Student: One leucine on a helical face of this Streptomyces TetR family regulator's C-terminal domain touches four side chains of our starting nanobody.

The target: MRGCPFLDAAAEYPDPDSAVHSCARDRKLLMLRLVTDLVTELGCREPAALAEQLVTLADGAAARARVLDDPEYGRHARAAAEILLDHARTGTG

The nanobody, numbered sequentially: QVKLQESGGGLVQPGGSLRLSCASSVPDLSKYVTGWYRQAPGKQRELVAGIFLAGLTIYADSVKGRFTISRDDAKNTVFLQMNSLTTEDTAVYYCNARQSSGDTYYNYWGQGTQVTVSS

Here is the predicted structure of the unmutated complex.
């Protein structure tokens, strides 16, 4: 199982004032910024929106990998991310 | 103190393959945005490939389909498999890992490994 030690704990501690929830939220926002920087360096269009889509795919794949006991479920997120990245570099949008 | 150490560079003929490794002494590299960059003589350093989150990957157009980035979490190591090399791939290759935690921004670079594609 991969990820920040507190990433999955936020769903179990929904109180936004708890230290565990706050740490998980901060980790999510920091990763989003780093991914935004990465796609910006690559010259992708609309890097903030693309980064949001990429982190959403990754979080969904991680949740499904855990529940379905398929540690390679990330392959589906990678396939979808490829389409988004191709569009961001070659599309009109 | 060196946190990232690249290996696997060298001299290879056009059409050949190399596999670069980036061993990390920082714990849990999967929490980082990691990538391979390269710098050819007289050029700016450019992102070649990145791996982040649960194994999402991104590639520069110039290497897509030829290079594959991967991460082995048990070995805390990131790899770059480079196939179908051309002289345009000659450069020093650097491993990079970035993370923010609290008020601290971590941005680690390796020392680089030379890749030379030449007859």
């Amino acid at each position: 199982m991969r990820g920040c030690p507190f990433l999955d704990a936020a769903a179990e501690y929904p109180d936004p004032d708890s230290a565990v929830h706050s740490c998980a939220r901060d980790r999510k926002l920091l990763m989003l910024r780093l991914v935004t920087d990465l796609v910006t360096e690559l010259g992708c269009r609309e890097p903030a929106a693309l980064a949001e889509q990429l982190v959403t795919l990754a979080d969904g794949a991680a949740a499904r990998a855990r529940v379905l006991d398929d540690p390679e479920y990330g392959r589906h997120a990678r396939a979808a991310a490829e389409i988004l990245l191709d569009h961001a570099r070659t599309g009109t949008g | 103190q060196v946190k990232l150490q690249e290996s696997g560079g060298g001299l290879v003929q056009p059409g050949g393959s190399l596999r670069l490794s980036c061993a990390s002494s920082v714990p849990d590299l999967s929490k980082y945005v990691t990538g391979w960059y390269r710098q050819a003589p007289g050029k700016q350093r450019e992102l070649v490939a990145g791996i982040f989150l649960a194994g999402l990957t991104i590639y520069a157009d110039s290497v897509k389909g030829r290079f594959t980035i991967s991460r082995d979490d048990a070995k805390n190591t990131v790899f770059l498999q480079m196939n179908s090399l051309t002289t345009e791939d000659t450069a020093v290759y650097y491993c990079n890992a970035r993370q923010s935690s609290g008020d601290t921004y971590y941005n680690y670079w390796g020392q680089g490994t030379q890749v030379t594609v030449s007859s």

Tutor: That is target L38, part of a hydrophobic patch edged with charges. Every structure and outcome here is computed, with no affinity measurements behind it.

Student: Binder F52 touches target V35, L38 and L54; S101 grazes target L30. How do F52→L and S101→N affect recognition?

Tutor: Predicted recognition suffers, so the starting design remains the baseline. L52 keeps only V35, and neighbouring loop contacts loosen, perhaps explaining the loss.

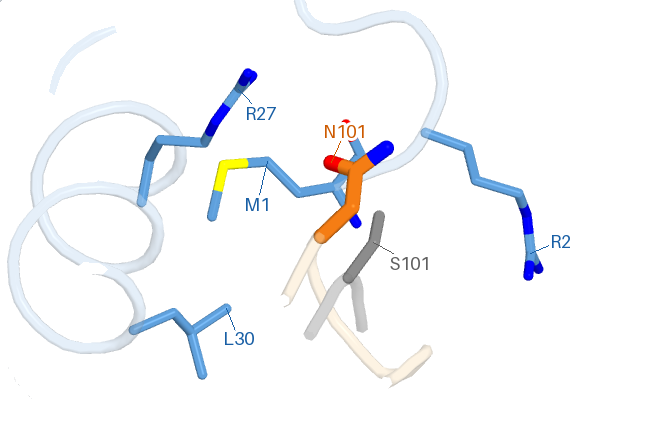
S101→N near target R27 and L30, with old side chains gray, new ones orange and target residues blue. In every panel, a dashed line is a polar contact in that particular model; a bond that most other predictions lack is treated as absent in the text.

Student: Would F52→S at that same patch disrupt binding, together with Y105→W, where tyrosine brushes target L34?

Tutor: Yes, predicted binding is severely disrupted, with no reliable pose. Serine is probably too small and polar there.

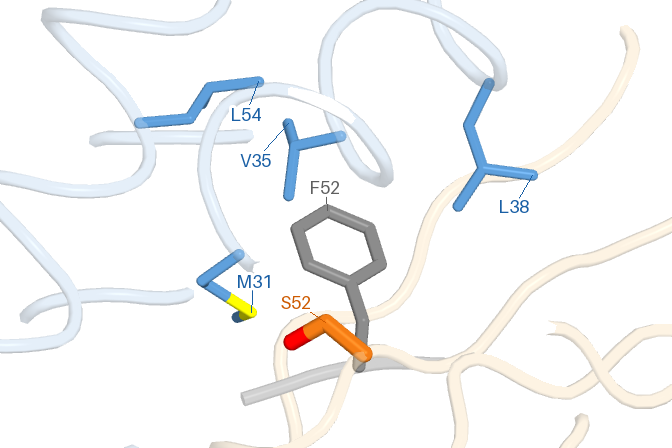
F52→S near target V35, L38 and L54.

Student: Binder K31 and Y59 skim target M31 and L42, respectively. Is combining K31→R, F52→W and Y59→F an improvement or a liability?

Tutor: A predicted liability. W52 adds target M31, but R31 sits near target R27, possibly repelling it.

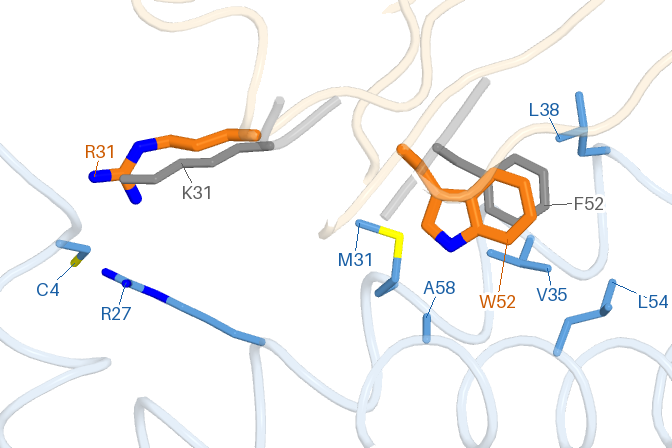
F52→W and K31→R near target R27, M31 and L38.

Student: Binder L53 touches target M31, V55 and A58; L56 touches target L54, A58, A77 and R78. Would the F52→Y, L53→P, L56→H mutant outcompete the baseline?

Tutor: No, it is expected to lose heavily, with no dependable pose. Proline may distort CDR2 while the others bring polar groups onto a greasy surface.

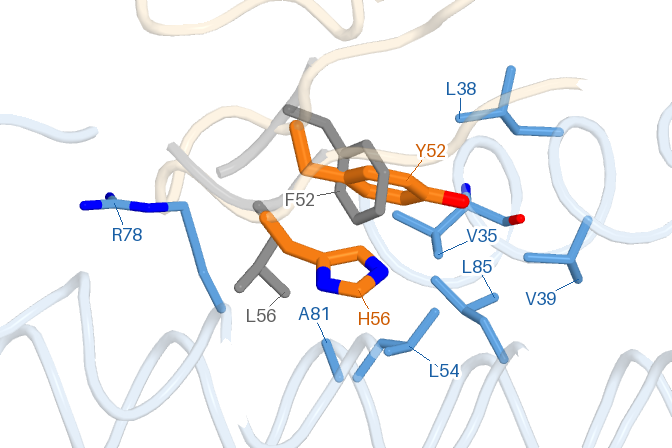
L56→H and F52→Y, laid onto the baseline pose, near target L38, L54 and R78.

Student: Binder V33 meets target M31, L34 and L38; I58 meets target L38, V39, L42 and L85. What do V33→F and I58→Y do to recognition?

Tutor: Modelled recognition suffers. F33 retains only L38, while Y58 keeps L42 and hydrogen-bonds to target R89. Both rings may be too bulky.

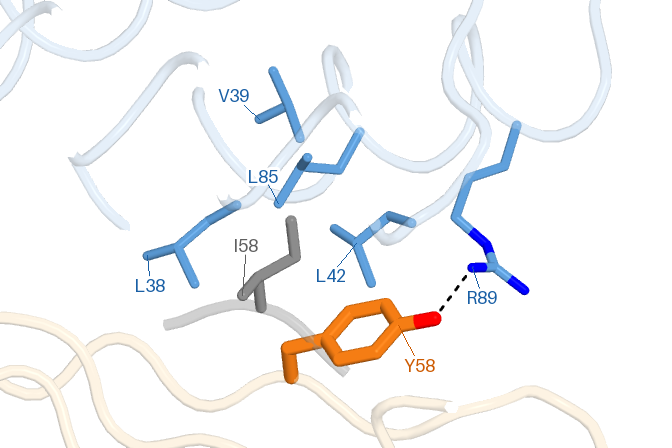
I58→Y near target L42, L85 and R89.

Student: Binder S30 has no steady partner, while L56 lies against target L54 and its neighbours. Would S30→L with L56→N disrupt binding?

Tutor: Yes, severely in the prediction, and no trustworthy pose emerges. Burying asparagine's amide against nonpolar side chains is probably costly.

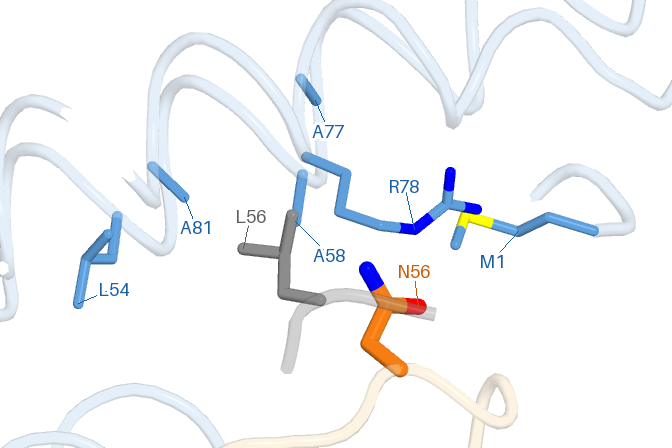
L56→N near target L54, A58 and A77.

Student: Do L53→E, beside target M31, and I58→L, beside target L38, help or hurt?

Tutor: They improve predicted binding and enter the baseline. E53 forms a salt bridge with target R27, despite target D59 nearby, and L58 preserves most packing. Either replacement could be responsible.

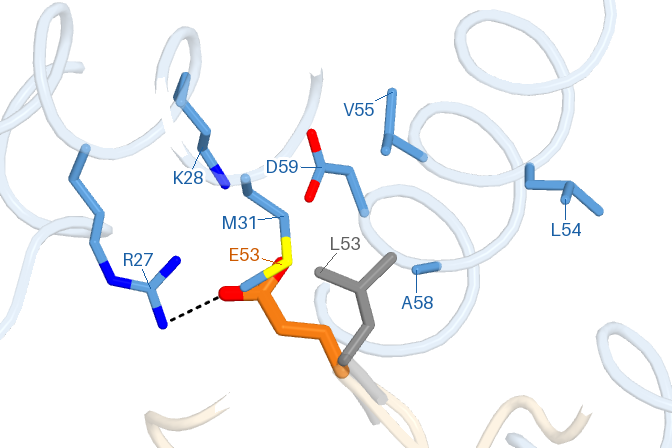
L53→E near target R27, M31 and D59.

Student: Binder E53 holds that bridge, and S100 touches target L30. Would E53→R with S100→H outcompete the baseline?

Tutor: Plausibly not; they are modelled as evenly matched, so neither is kept. R53 loses the bridge while H100 adds target L34, perhaps compensating.

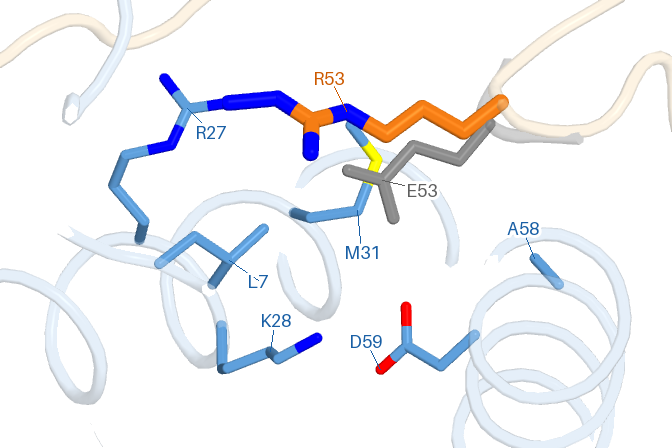
E53→R near target L7, R27 and A58.

Student: How does recognition respond to E53→R and S100→N at those same sites, plus V33→N against target M31, L34 and L38?

Tutor: Predicted recognition suffers greatly, leaving no credible pose. Since R53 is tolerated alongside H100, I suspect losing valine's hydrophobic contacts, though N100 could contribute.

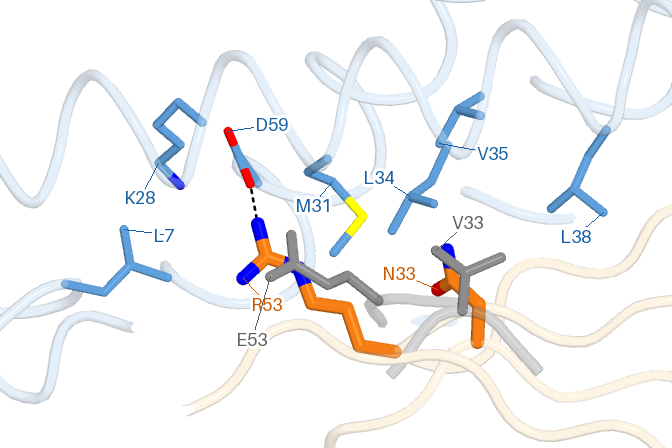
E53→R and V33→N near target M31, L34 and L38.

Student: Binder T57 grazes target L85. Would T57→L disrupt binding, with V33→I on the patch and E53→L at the bridge?

Tutor: Yes, computed binding falls sharply. L53 trades the bridge for packing, and binder I33 and L58 both lose target L38. These shifts don't clearly explain so large a drop.

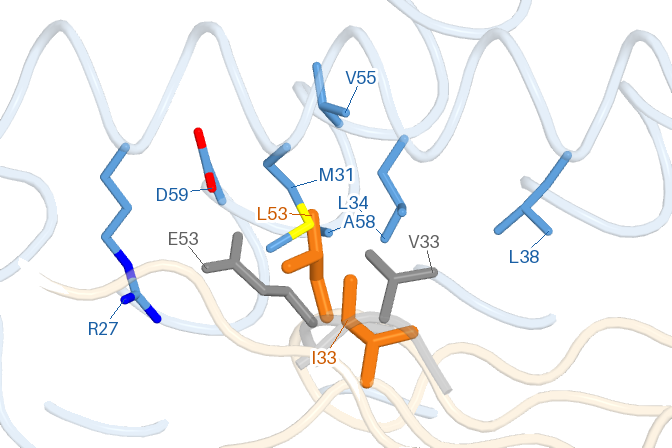
E53→L and V33→I near target R27, M31 and L38.

Student: Binder A54 touches target A58 and has a backbone hydrogen bond with target R78; S100 touches target L30. Are A54→M and S100→Y an improvement or a liability?

Tutor: A predicted improvement, and both join the baseline. M54 additionally reaches target A61, A62 and G74, whose small size probably leaves room. Y100 adds target L34 and hydrogen-bonds to target R33.

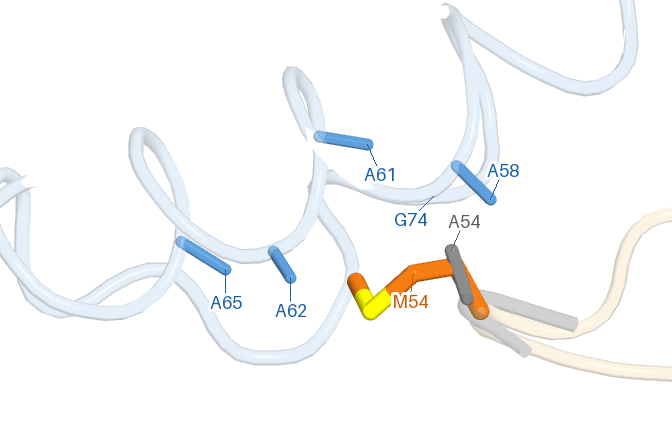
A54→M near target A58, A61, A62 and G74.

Student: Binder K31 sits near target R27's like charge. Would K31→Q outcompete the baseline when paired with Y100→W, replacing that hydrogen-bonding tyrosine?

Tutor: Plausibly not; predictions put them level, and the baseline stands. Q31 removes the repulsion while W100 loses target R33, possibly cancelling out.

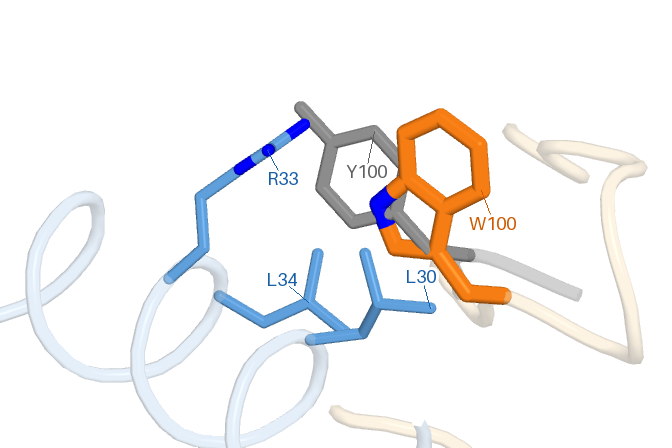
Y100→W near target L30, R33 and L34.

Student: Binder L58 contacts target L38, L42 and L85. How does L58→V, again with Y100→W, affect recognition?

Tutor: Predicted recognition is essentially unchanged, so neither is retained. Valine keeps all three contacts, suggesting a smaller branched side chain suffices.

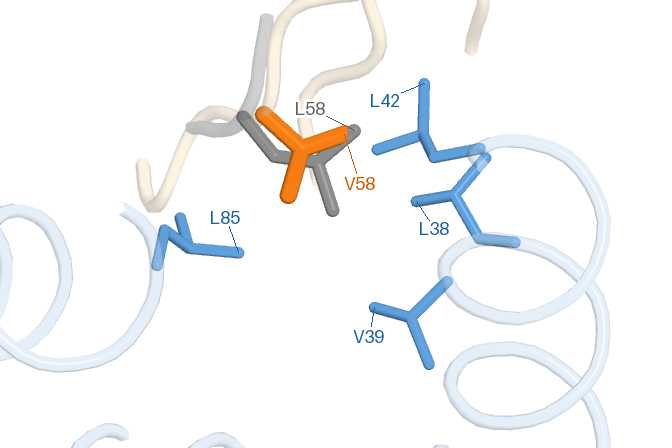
L58→V near target L38, L42 and L85.

Student: Binder F52 now touches target V35 and L54, L56 touches target L54, A58, A77 and A81, and R98 pairs with target E41. Would F52→I, L56→I and R98→E disrupt binding?

Tutor: No, they enhance predicted binding, giving a new baseline. I52 keeps only V35, I56 adds target R78, and E98 exchanges its salt bridge for contact with target L34. Binder K31 and L47 gain backbone hydrogen bonds, so the nanobody may settle differently, but no replacement earns sole credit.

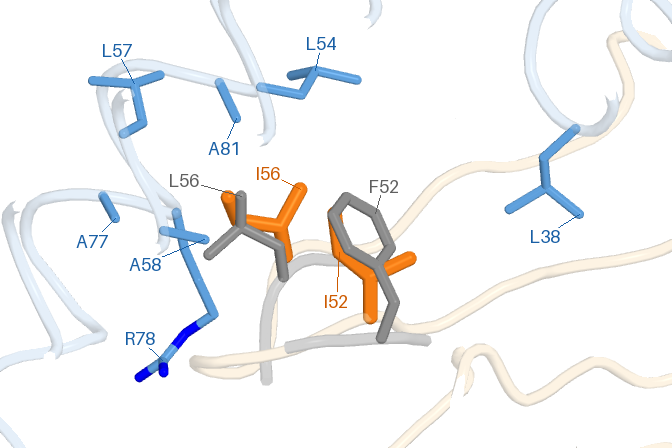
L56→I and F52→I near target L54, A77 and R78.

Student: Binder G55 skims target R78, and L58 now rests on target L42 and L85. Do G55→F and L58→F help or hurt?

Tutor: They are a large predicted liability. Both rings gain contacts, but F55 takes target A58 and A61 from binder M54, which suggests crowding.

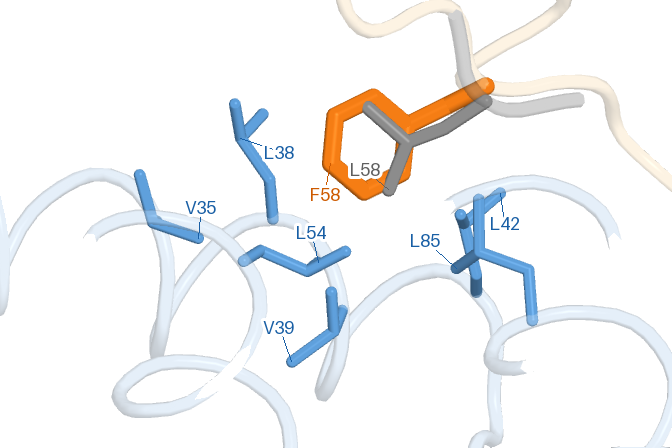
L58→F near target V39, L42, L54 and L85.

Student: Binder Y100 lies against target L30 and L34; G102 brushes target C23. Would Y100→F with G102→R outcompete the baseline?

Tutor: Plausibly not; the prediction is a tie, so the baseline stays. F100 keeps target L30 and a backbone hydrogen bond with target R27, while R102 finds no steady partner. Tyrosine's hydroxyl seems dispensable.

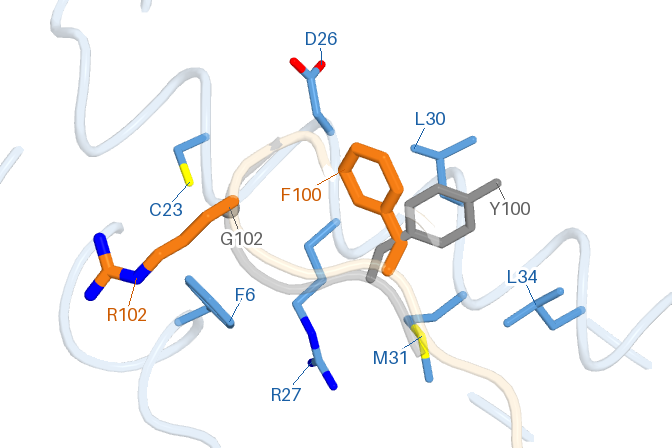
Y100→F and G102→R near target C23, R27 and L30.

Student: Binder G50 lacks a steady contact, whereas L58 meets target L42 and L85. What happens to recognition with G50→A and L58→G?

Tutor: It suffers greatly in the prediction. A50 reaches target L38, but G58 hardly reaches either leucine, probably leaving a gap.

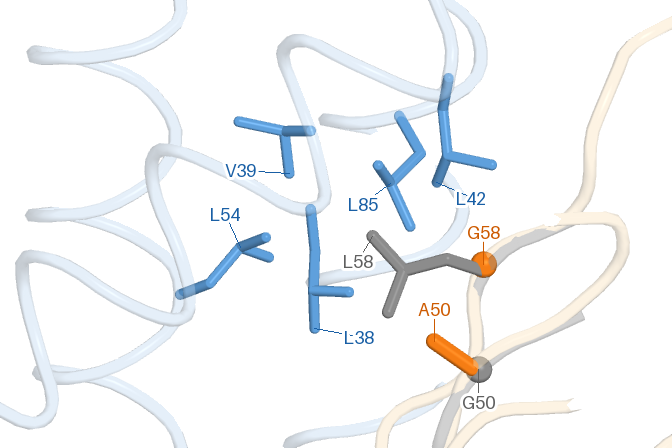
L58→G and G50→A near target L38, L42 and L85.

Student: Which design comes out best overall?

Tutor: The mutant carrying F52→I, L53→E, A54→M, L56→I, I58→L, R98→E and S100→Y. It is predicted to bind far better than the start, with a confidently modelled interface.

Its sequence: QVKLQESGGGLVQPGGSLRLSCASSVPDLSKYVTGWYRQAPGKQRELVAGIIEMGITLYADSVKGRFTISRDDAKNTVFLQMNSLTTEDTAVYYCNAEQYSGDTYYNYWGQGTQVTVSS

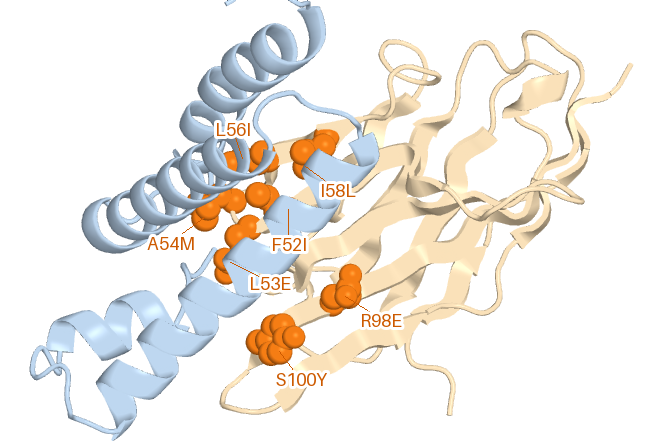
The final complex, with the target pale blue, the binder pale orange and side chains differing from the start as orange spheres.

Student: So what does this target want from a binder?

Tutor: The predictions favor a closely fitted aliphatic core: binder V33 and L47 around target L38, I52 on target V35, I56 against target L54 and A77, and leucine or valine at binder 58. They also favor binder M54 reaching among the target's alanines, and an aromatic at binder 100 over target L30.

Around that core, binder D61 and K64 pair with target R89 and D86, while binder K31, Q99 and Y100 hydrogen-bond to target R27. Binder E53 persists, though its salt bridge is absent from the final model.

Because replacements come in groups, individual preferences remain inferences. Still, the predictions disfavor polar side chains at binder 33, 52 and 56, glycine at 58, and bulky rings at 33, 55 and 58.